Designing a minibinder for a bacterial HPt domain

A lone histidine stands out on the helical binding surface of this target, a bacterial HPt domain-containing protein. Domains of this family use a histidine to relay phosphoryl groups in signalling.

Target sequence: MSQEKIIVTIDKDLEDLIPGFLSNRNKEIALLQRAHAAGDFPTMQSIGHSLKGVGGGYGFDRMSELGAEIETAAKCRMIDHLKELIESYSDYLARVEIRYA

Starting minibinder, 78 residues: QSIAEELEKYKEDIFQEIANYIKKMALKILKKKGISINNPKAQKILDKTIRTAKIKFDNVNDLSLEEIKKFLEKELGI

Predicted starting complex, target first:
Amino acid sequence: MSQEKIIVTIDKDLEDLIPGFLSNRNKEIALLQRAHAAGDFPTMQSIGHSLKGVGGGYGFDRMSELGAEIETAAKCRMIDHLKELIESYSDYLARVEIRYA
Amino acid sequence: QSIAEELEKYKEDIFQEIANYIKKMALKILKKKGISINNPKAQKILDKTIRTAKIKFDNVNDLSLEEIKKFLEKELGI
């Protein structure tokens, strides 16, 4: 029940990019879930690599950390850990509250 | 649609997101410095940054928007 929001302050000049950014994150989660169900580690590794690279530019530091962890876990074929990471990523996105400055 | 096909579409969408970020950050930096987006040196730097990002993205090289932002800040200090 109690789900604390995660405040992320983003450069106001980037505001118009945020809907597309979040749309891509949701597509990522759906694809990660399908790849996980299929045991497709190369796909999960590729997605983790991309996520690692994109999150920090906007200020989503936890997102970049999750991307790196997913990439590493996929390289090591840690299927149960990947499930936990994908769930953490989904939870993070559900809890994020964006503020512009 | 197969996972492989979805991955390829996803990669296209992600690179478009990266390119949009590069363009927006370049515009912000140039506006802050009072430099026109049409300045020839600025355009060359923008084009190079996007091409370099594409090569890194396609080769699964380390690519970070945070590092790209710092690169643009340095290079567009024309």

All structures and outcomes here come from a structural model, so they are plausible predictions that no measurement has verified. Each trial changes one binder residue in the current lead, the best design so far.

Binder Tyr10, in the first helix, hydrogen-bonds to target Glu28 and touches target Leu31, Ile47 and Ser50. What does changing Tyr10 to Phe do?

Prediction: The variant is a comparable predicted binder and is not kept. Phe lies against target Asn24, Lys27 and Glu28 without the hydrogen bond, suggesting that the hydroxyl is dispensable.

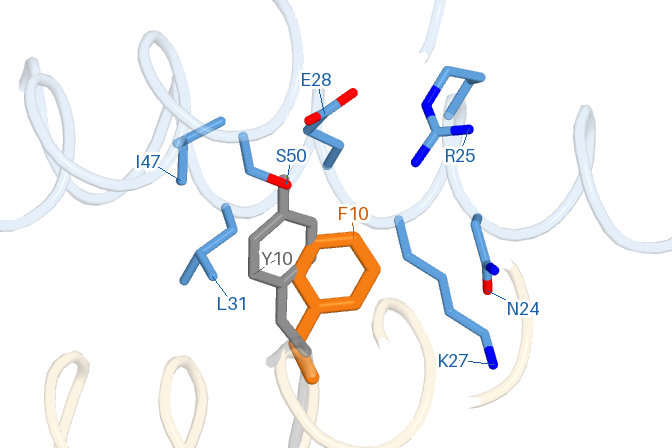
Tyr10 to Phe near target Lys27, Glu28 and Leu31, with the old side chain gray, the new one orange and target residues blue. Dashes in these pictures mark polar contacts in a single prediction; the text follows the consensus of the predictions, so the two can differ.

Binder Met25, farther along that helix, grazes target Leu14. How does Met25 to Lys fare?

Prediction: This is a far poorer predicted binder. Lys forms a salt bridge with target Asp11, but binder Leu7, Ile14 and Lys24 each lose a contact. A charge beside the nonpolar leucine may unsettle the helix's fit.

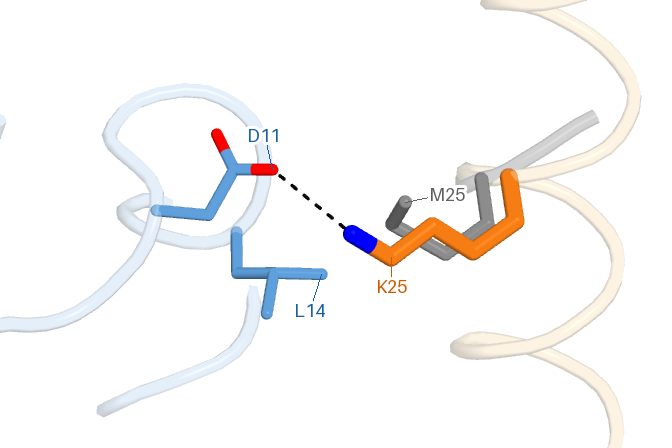
Met25 to Lys, with target Asp11 and Leu14.

Binder Asn61, in a loop, hydrogen-bonds through its backbone to target His49. What follows from changing Asn61 to Ile?

Prediction: A far poorer predicted binder results. It cannot be placed reliably on the target, so its contacts are unknown. Asn readily adopts backbone shapes that branched Ile resists, and the loop may need one.

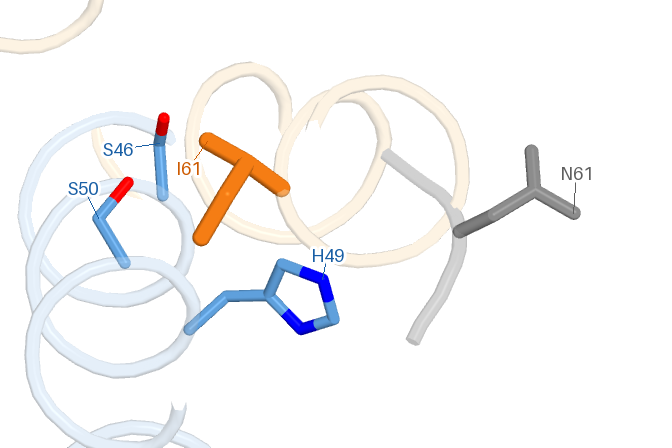
Asn61 to Ile, overlaid on the earlier pose beside target Ser46, His49 and Ser50.

Binder Ile3, early in the first helix, rests against target Arg34 and Thr43. What is the effect of Ile3 to Gly?

Prediction: The design becomes a poorer predicted binder. Gly makes no lasting contact, and binder Gln1 and Leu7 lose contacts too. The helix end probably loses both nonpolar packing and stiffness.

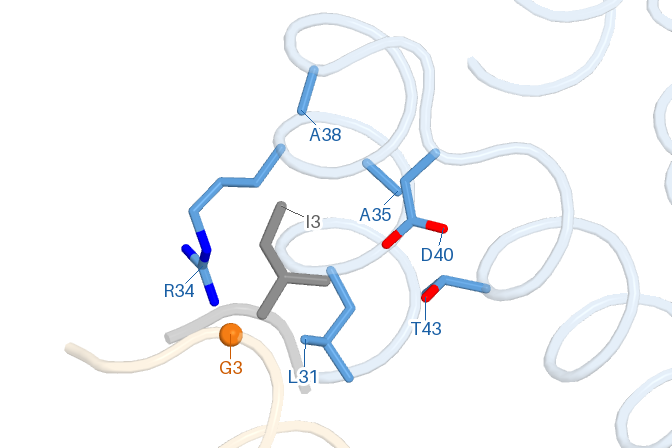
Ile3 to Gly, with target Leu31, Arg34 and Thr43.

Binder Val60, in the loop, touches target His49. How does the similarly shaped replacement Val60 to Thr compare?

Prediction: Predicted binding is about the same, and Val stays. Thr loses steady contact and binder Asp62 loses its salt bridge, but new loop hydrogen bonds to target Ser46 and His49 may compensate.

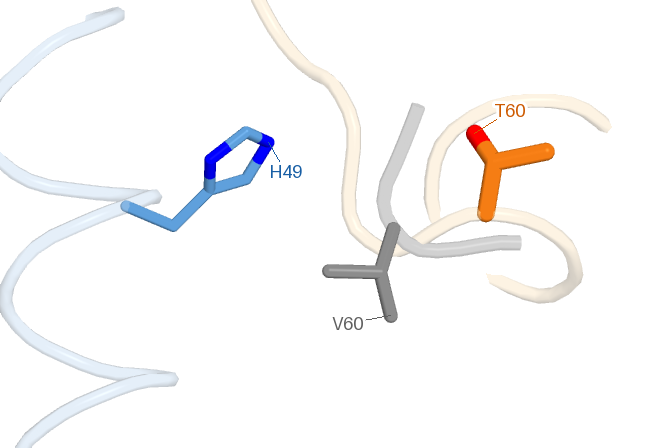
Val60 to Thr beside target His49.

Binder Asp13, in the first helix, forms a salt bridge with target Lys27. What happens with Asp13 to Tyr?

Prediction: It is a similar predicted binder, so the current lead stands. Tyr leans against the same lysine, and this packing may substitute for the charge pair.

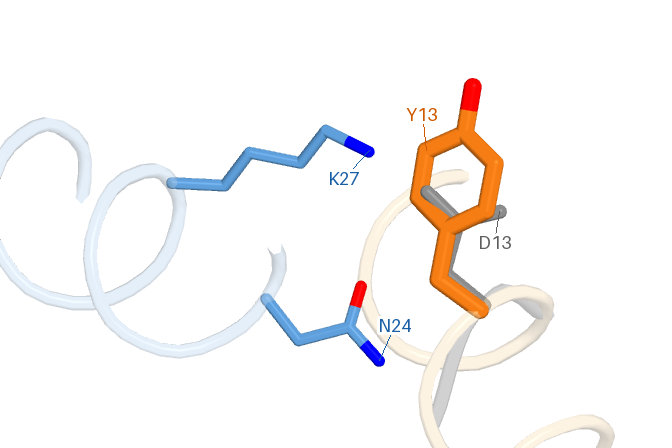
Binder Asp13 to Tyr, with target Asn24 and Lys27.

Binder Leu65, in the third helix, touches target Val54 and Tyr58 and shares a backbone hydrogen bond with target Gly53. What does Leu65 to Glu bring?

Prediction: The result is a poorer predicted binder. Glu finds no stable partner, and binder Asn61 and Asp62 lose their links to target His49 and Lys52. A carboxylate likely suits this nonpolar patch badly.

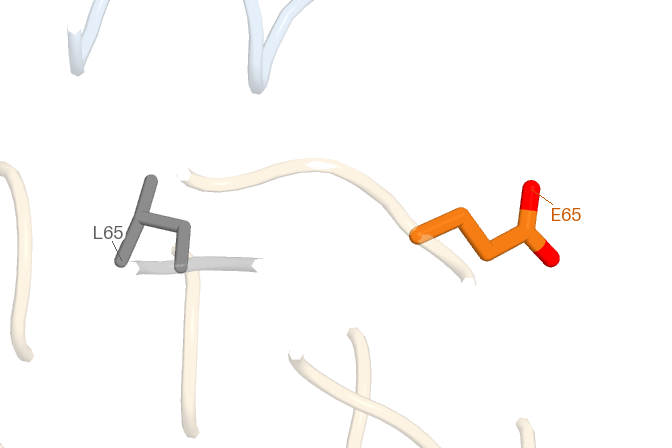
Leu65 to Glu, with the old binder overlaid on the new pose.

Binder Tyr10 sets its ring among target Glu28, Leu31, Ile47 and Ser50. How does Tyr10 to Met turn out?

Prediction: The two are about level as predicted binders, and Tyr stays. Met lies along target Lys27, Glu28 and Leu31, so an aromatic ring seems unnecessary.

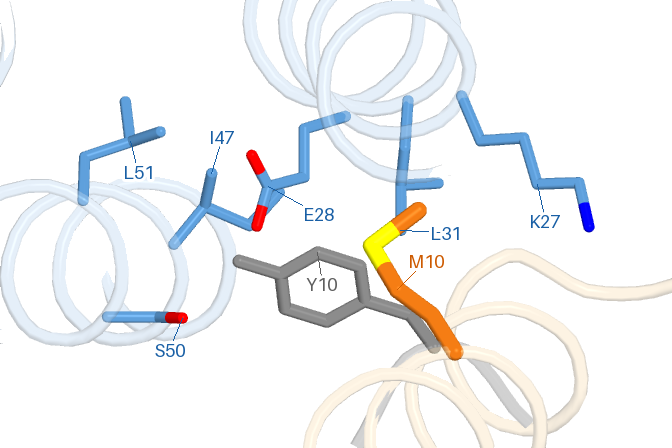
Tyr10 to Met, with target Lys27, Glu28, Leu31 and Ile47.

Binder Asn20, in the first helix, only brushes target Leu17. What comes of Asn20 to Asp?

Prediction: Predicted binding hardly moves, and the change is dropped. Asp makes the same glancing contact, probably leaving its charge in water.

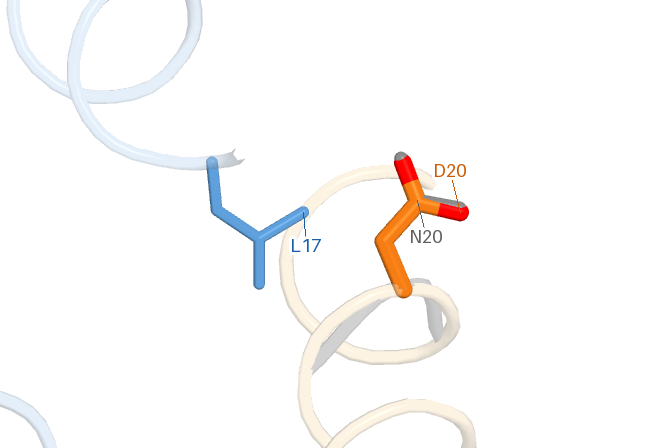
Asn20 to Asp near target Leu17.

Binder Tyr21, next in the helix, nestles among target Leu14, Gly57 and Tyr58, hydrogen-bonding to the glycine's backbone. How does Tyr21 to Phe compare?

Prediction: Phe gives a comparable predicted binder and is not adopted. It keeps the same neighbours without the hydrogen bond, suggesting that the ring does most of the work.

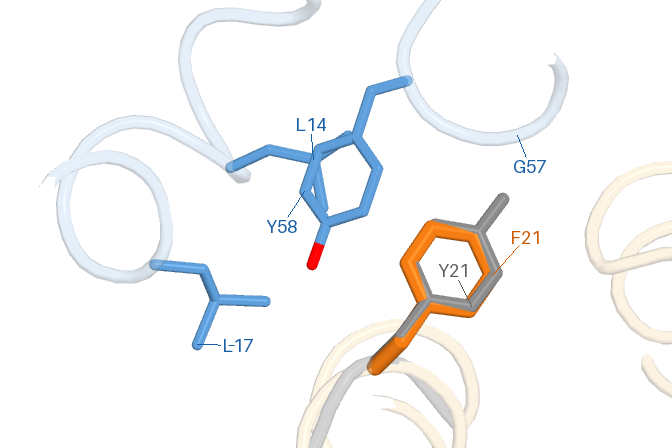
Tyr21 to Phe among target Leu14, Leu17, Gly57 and Tyr58.

Binder Val60 still rests against target His49. What is the effect of Val60 to Asp?

Prediction: This is a better predicted binder and becomes the current lead. Asp60 hydrogen-bonds to that histidine through its own backbone, so the side chain's role is uncertain. Asp may favor a loop shape less accessible to branched Val and Thr.

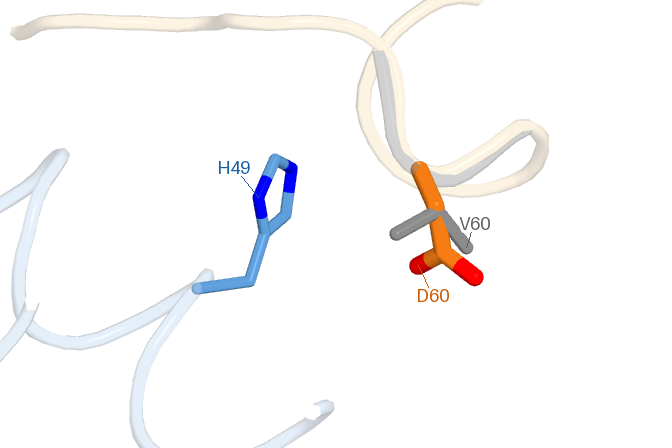
Val60 to Asp beside target His49.

Binder Leu7, within the first helix, contacts target Leu31 and Thr43. What happens with Leu7 to Pro?

Prediction: The variant is a far poorer predicted binder. Pro holds no steady contact, and binder Gln1 and Ile3 let go of the target as well. Lacking a backbone amide hydrogen, proline probably disrupts this end of the helix.

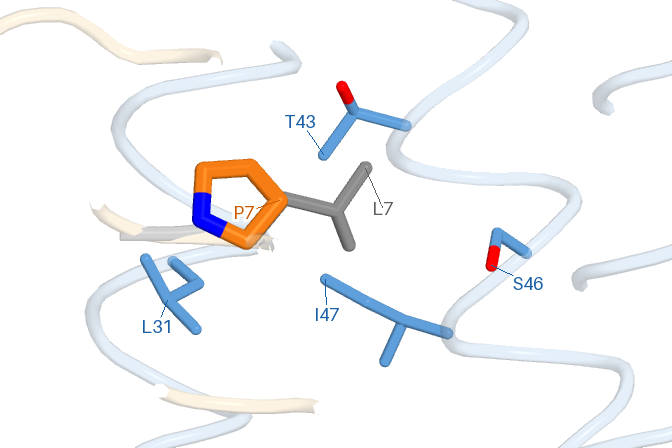
Leu7 to Pro, with target Leu31, Thr43, Ser46 and Ile47.

Binder Glu66, in the third helix, touches target Gly56 and lies near the like charge of target Asp61. What does Glu66 to Arg do?

Prediction: It is much the same as a predicted binder, so Glu stays. Arg forms a salt bridge with target Asp61 and hydrogen-bonds to the backbone of target Gly56. Such bonds may be worth little at the interface's edge.

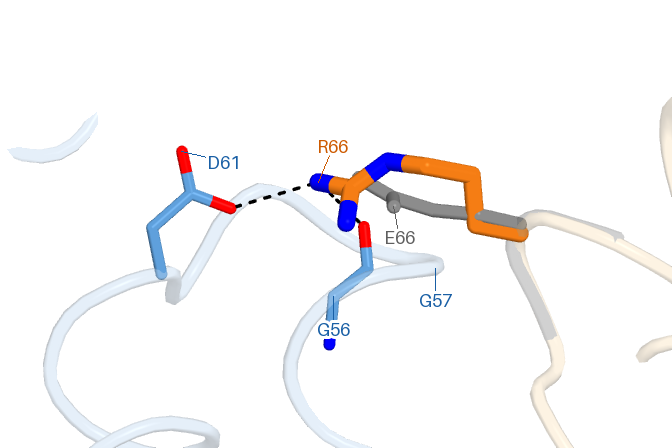
Glu66 to Arg, with target Gly56, Gly57 and Asp61.

Binder Asp62, in the loop, forms a salt bridge with target Lys52. How does Asp62 to Glu fare?

Prediction: The variant is a similar predicted binder and is set aside. The salt bridge persists, so either side-chain length appears to serve.

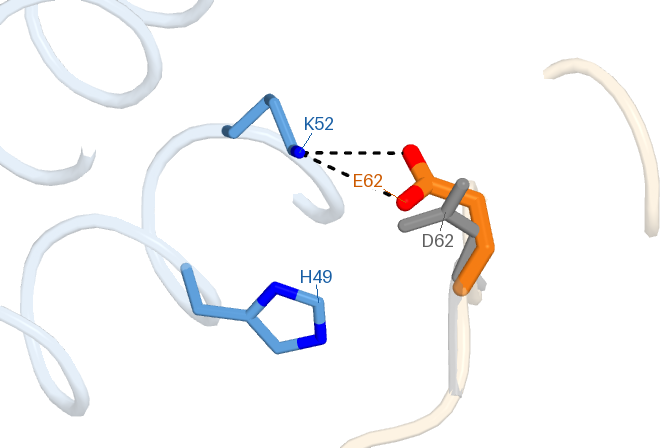
Asp62 to Glu, with target His49 and Lys52.

Binder Glu66 remains beside target Gly56 and Asp61. What follows from Glu66 to Phe?

Prediction: Predicted binding stays level, and the current lead stands. Phe only skims target Gly56 and Gly57. With acidic, basic and aromatic residues faring alike, this position probably contributes little.

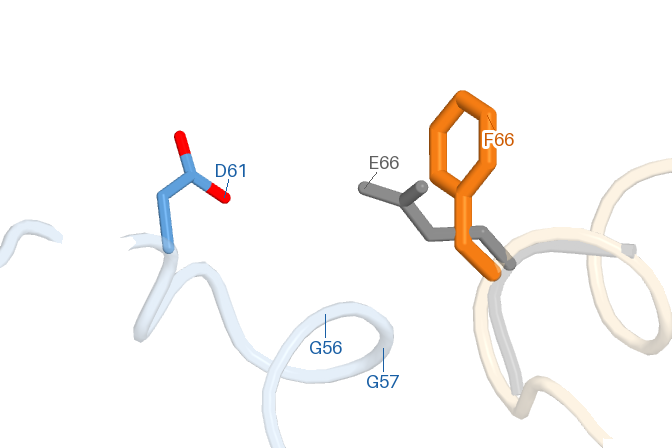
Glu66 to Phe, with target Gly56, Gly57 and Asp61.

Binder Tyr10 still hydrogen-bonds to target Glu28 and touches target Leu31, Ile47 and Ser50. What comes of Tyr10 to Arg?

Prediction: A better predicted binder emerges and takes over as the current lead. Arg lies along target Lys27, Glu28 and Leu31, much as Met does, despite the lysine's like charge. Binder Glu17 gains packing and a backbone hydrogen bond with target Tyr58, while binder Asp13 loses its salt bridge and binder Tyr21 its hydrogen bond. The helix may settle differently, but the contacts do not clearly explain the gain.

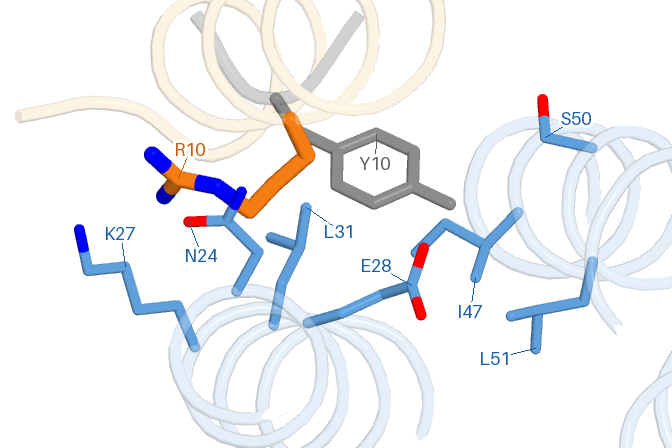
Tyr10 to Arg, with target Asn24, Lys27, Glu28 and Leu31.

Binder Glu17, midway along the first helix, touches target Phe21, hydrogen-bonds to target Asn24 and Tyr58, and pairs with target Arg25. How does Glu17 to Asp turn out?

Prediction: Asp makes a comparable predicted binder and is not kept. It loses packing against target Tyr58 but retains the hydrogen bonds and salt bridge, which may matter more.

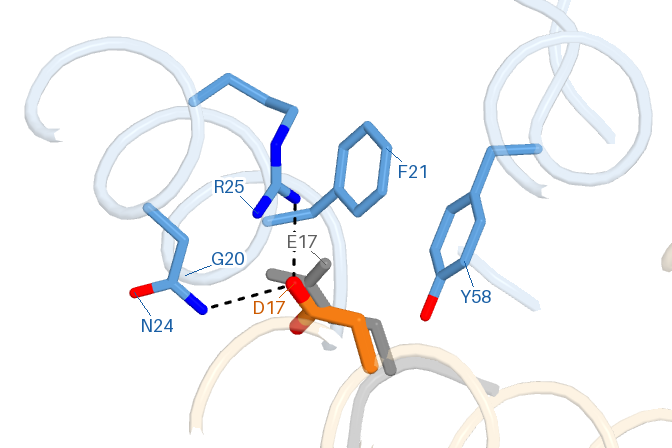
Glu17 to Asp, with target Phe21, Asn24, Arg25 and Tyr58.

Binder Leu63, in the loop, lightly contacts target Gly53. What does Leu63 to Gln bring?

Prediction: Predicted binding is essentially unchanged, and Leu stays. Gln makes the same faint contact, suggesting that this side chain matters little to the interface.

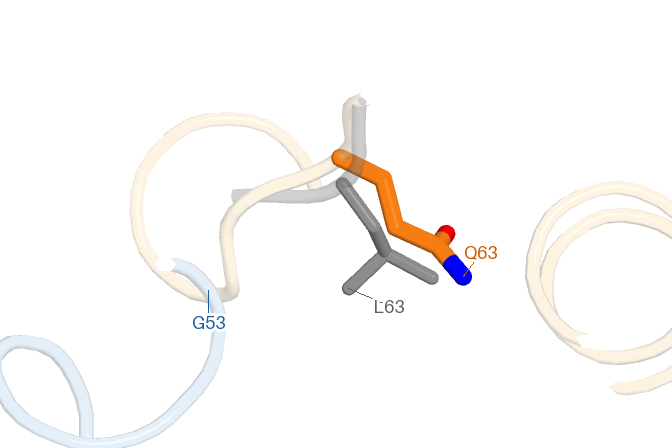
Leu63 to Gln near target Gly53.

The best design overall carries Val60 to Asp and Tyr10 to Arg, and is a far better predicted binder than the start, with a confidently modelled interface.

Final sequence: QSIAEELEKRKEDIFQEIANYIKKMALKILKKKGISINNPKAQKILDKTIRTAKIKFDNDNDLSLEEIKKFLEKELGI

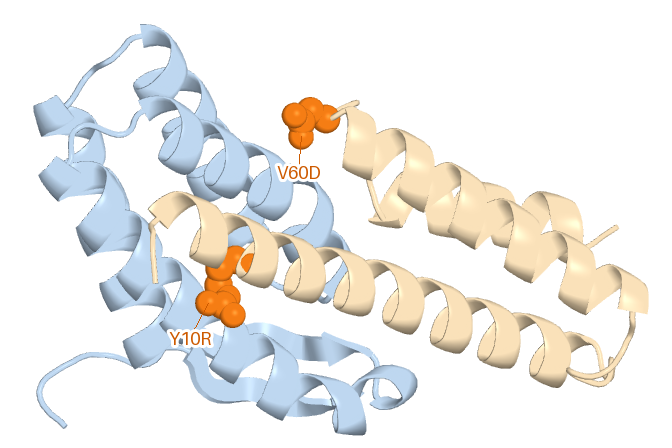
The final complex, with the target pale blue, the binder pale orange and the changed side chains, Arg10 and Asp60, as orange spheres.

Against this target, the predictions favor an unbroken first helix with nonpolar anchors: binder Ile3 and Leu7 against target Leu31, Arg34 and Thr43, and binder Met25 with an aromatic ring at position 21 beside target Leu14. Between them, Arg is favored over Tyr, Phe or Met at binder position 10, and either acidic residue serves at 17, facing target Asn24 and Arg25. In the binder's loop, they favor Asp60 and Asn61, whose backbones engage target His49, and accept either acid at 62 opposite target Lys52. Binder Leu65 supplies nonpolar cover for target Val54 and Tyr58.

Binder positions 13, 20, 63 and 66 tolerate the changes tried, and a new salt bridge alone is no guarantee of better predicted binding. The predictions argue against Gly or Pro at the early helix anchors, Ile at loop position 61, and burdening the nonpolar contacts with a charge, as Lys does at 25 and Glu at 65.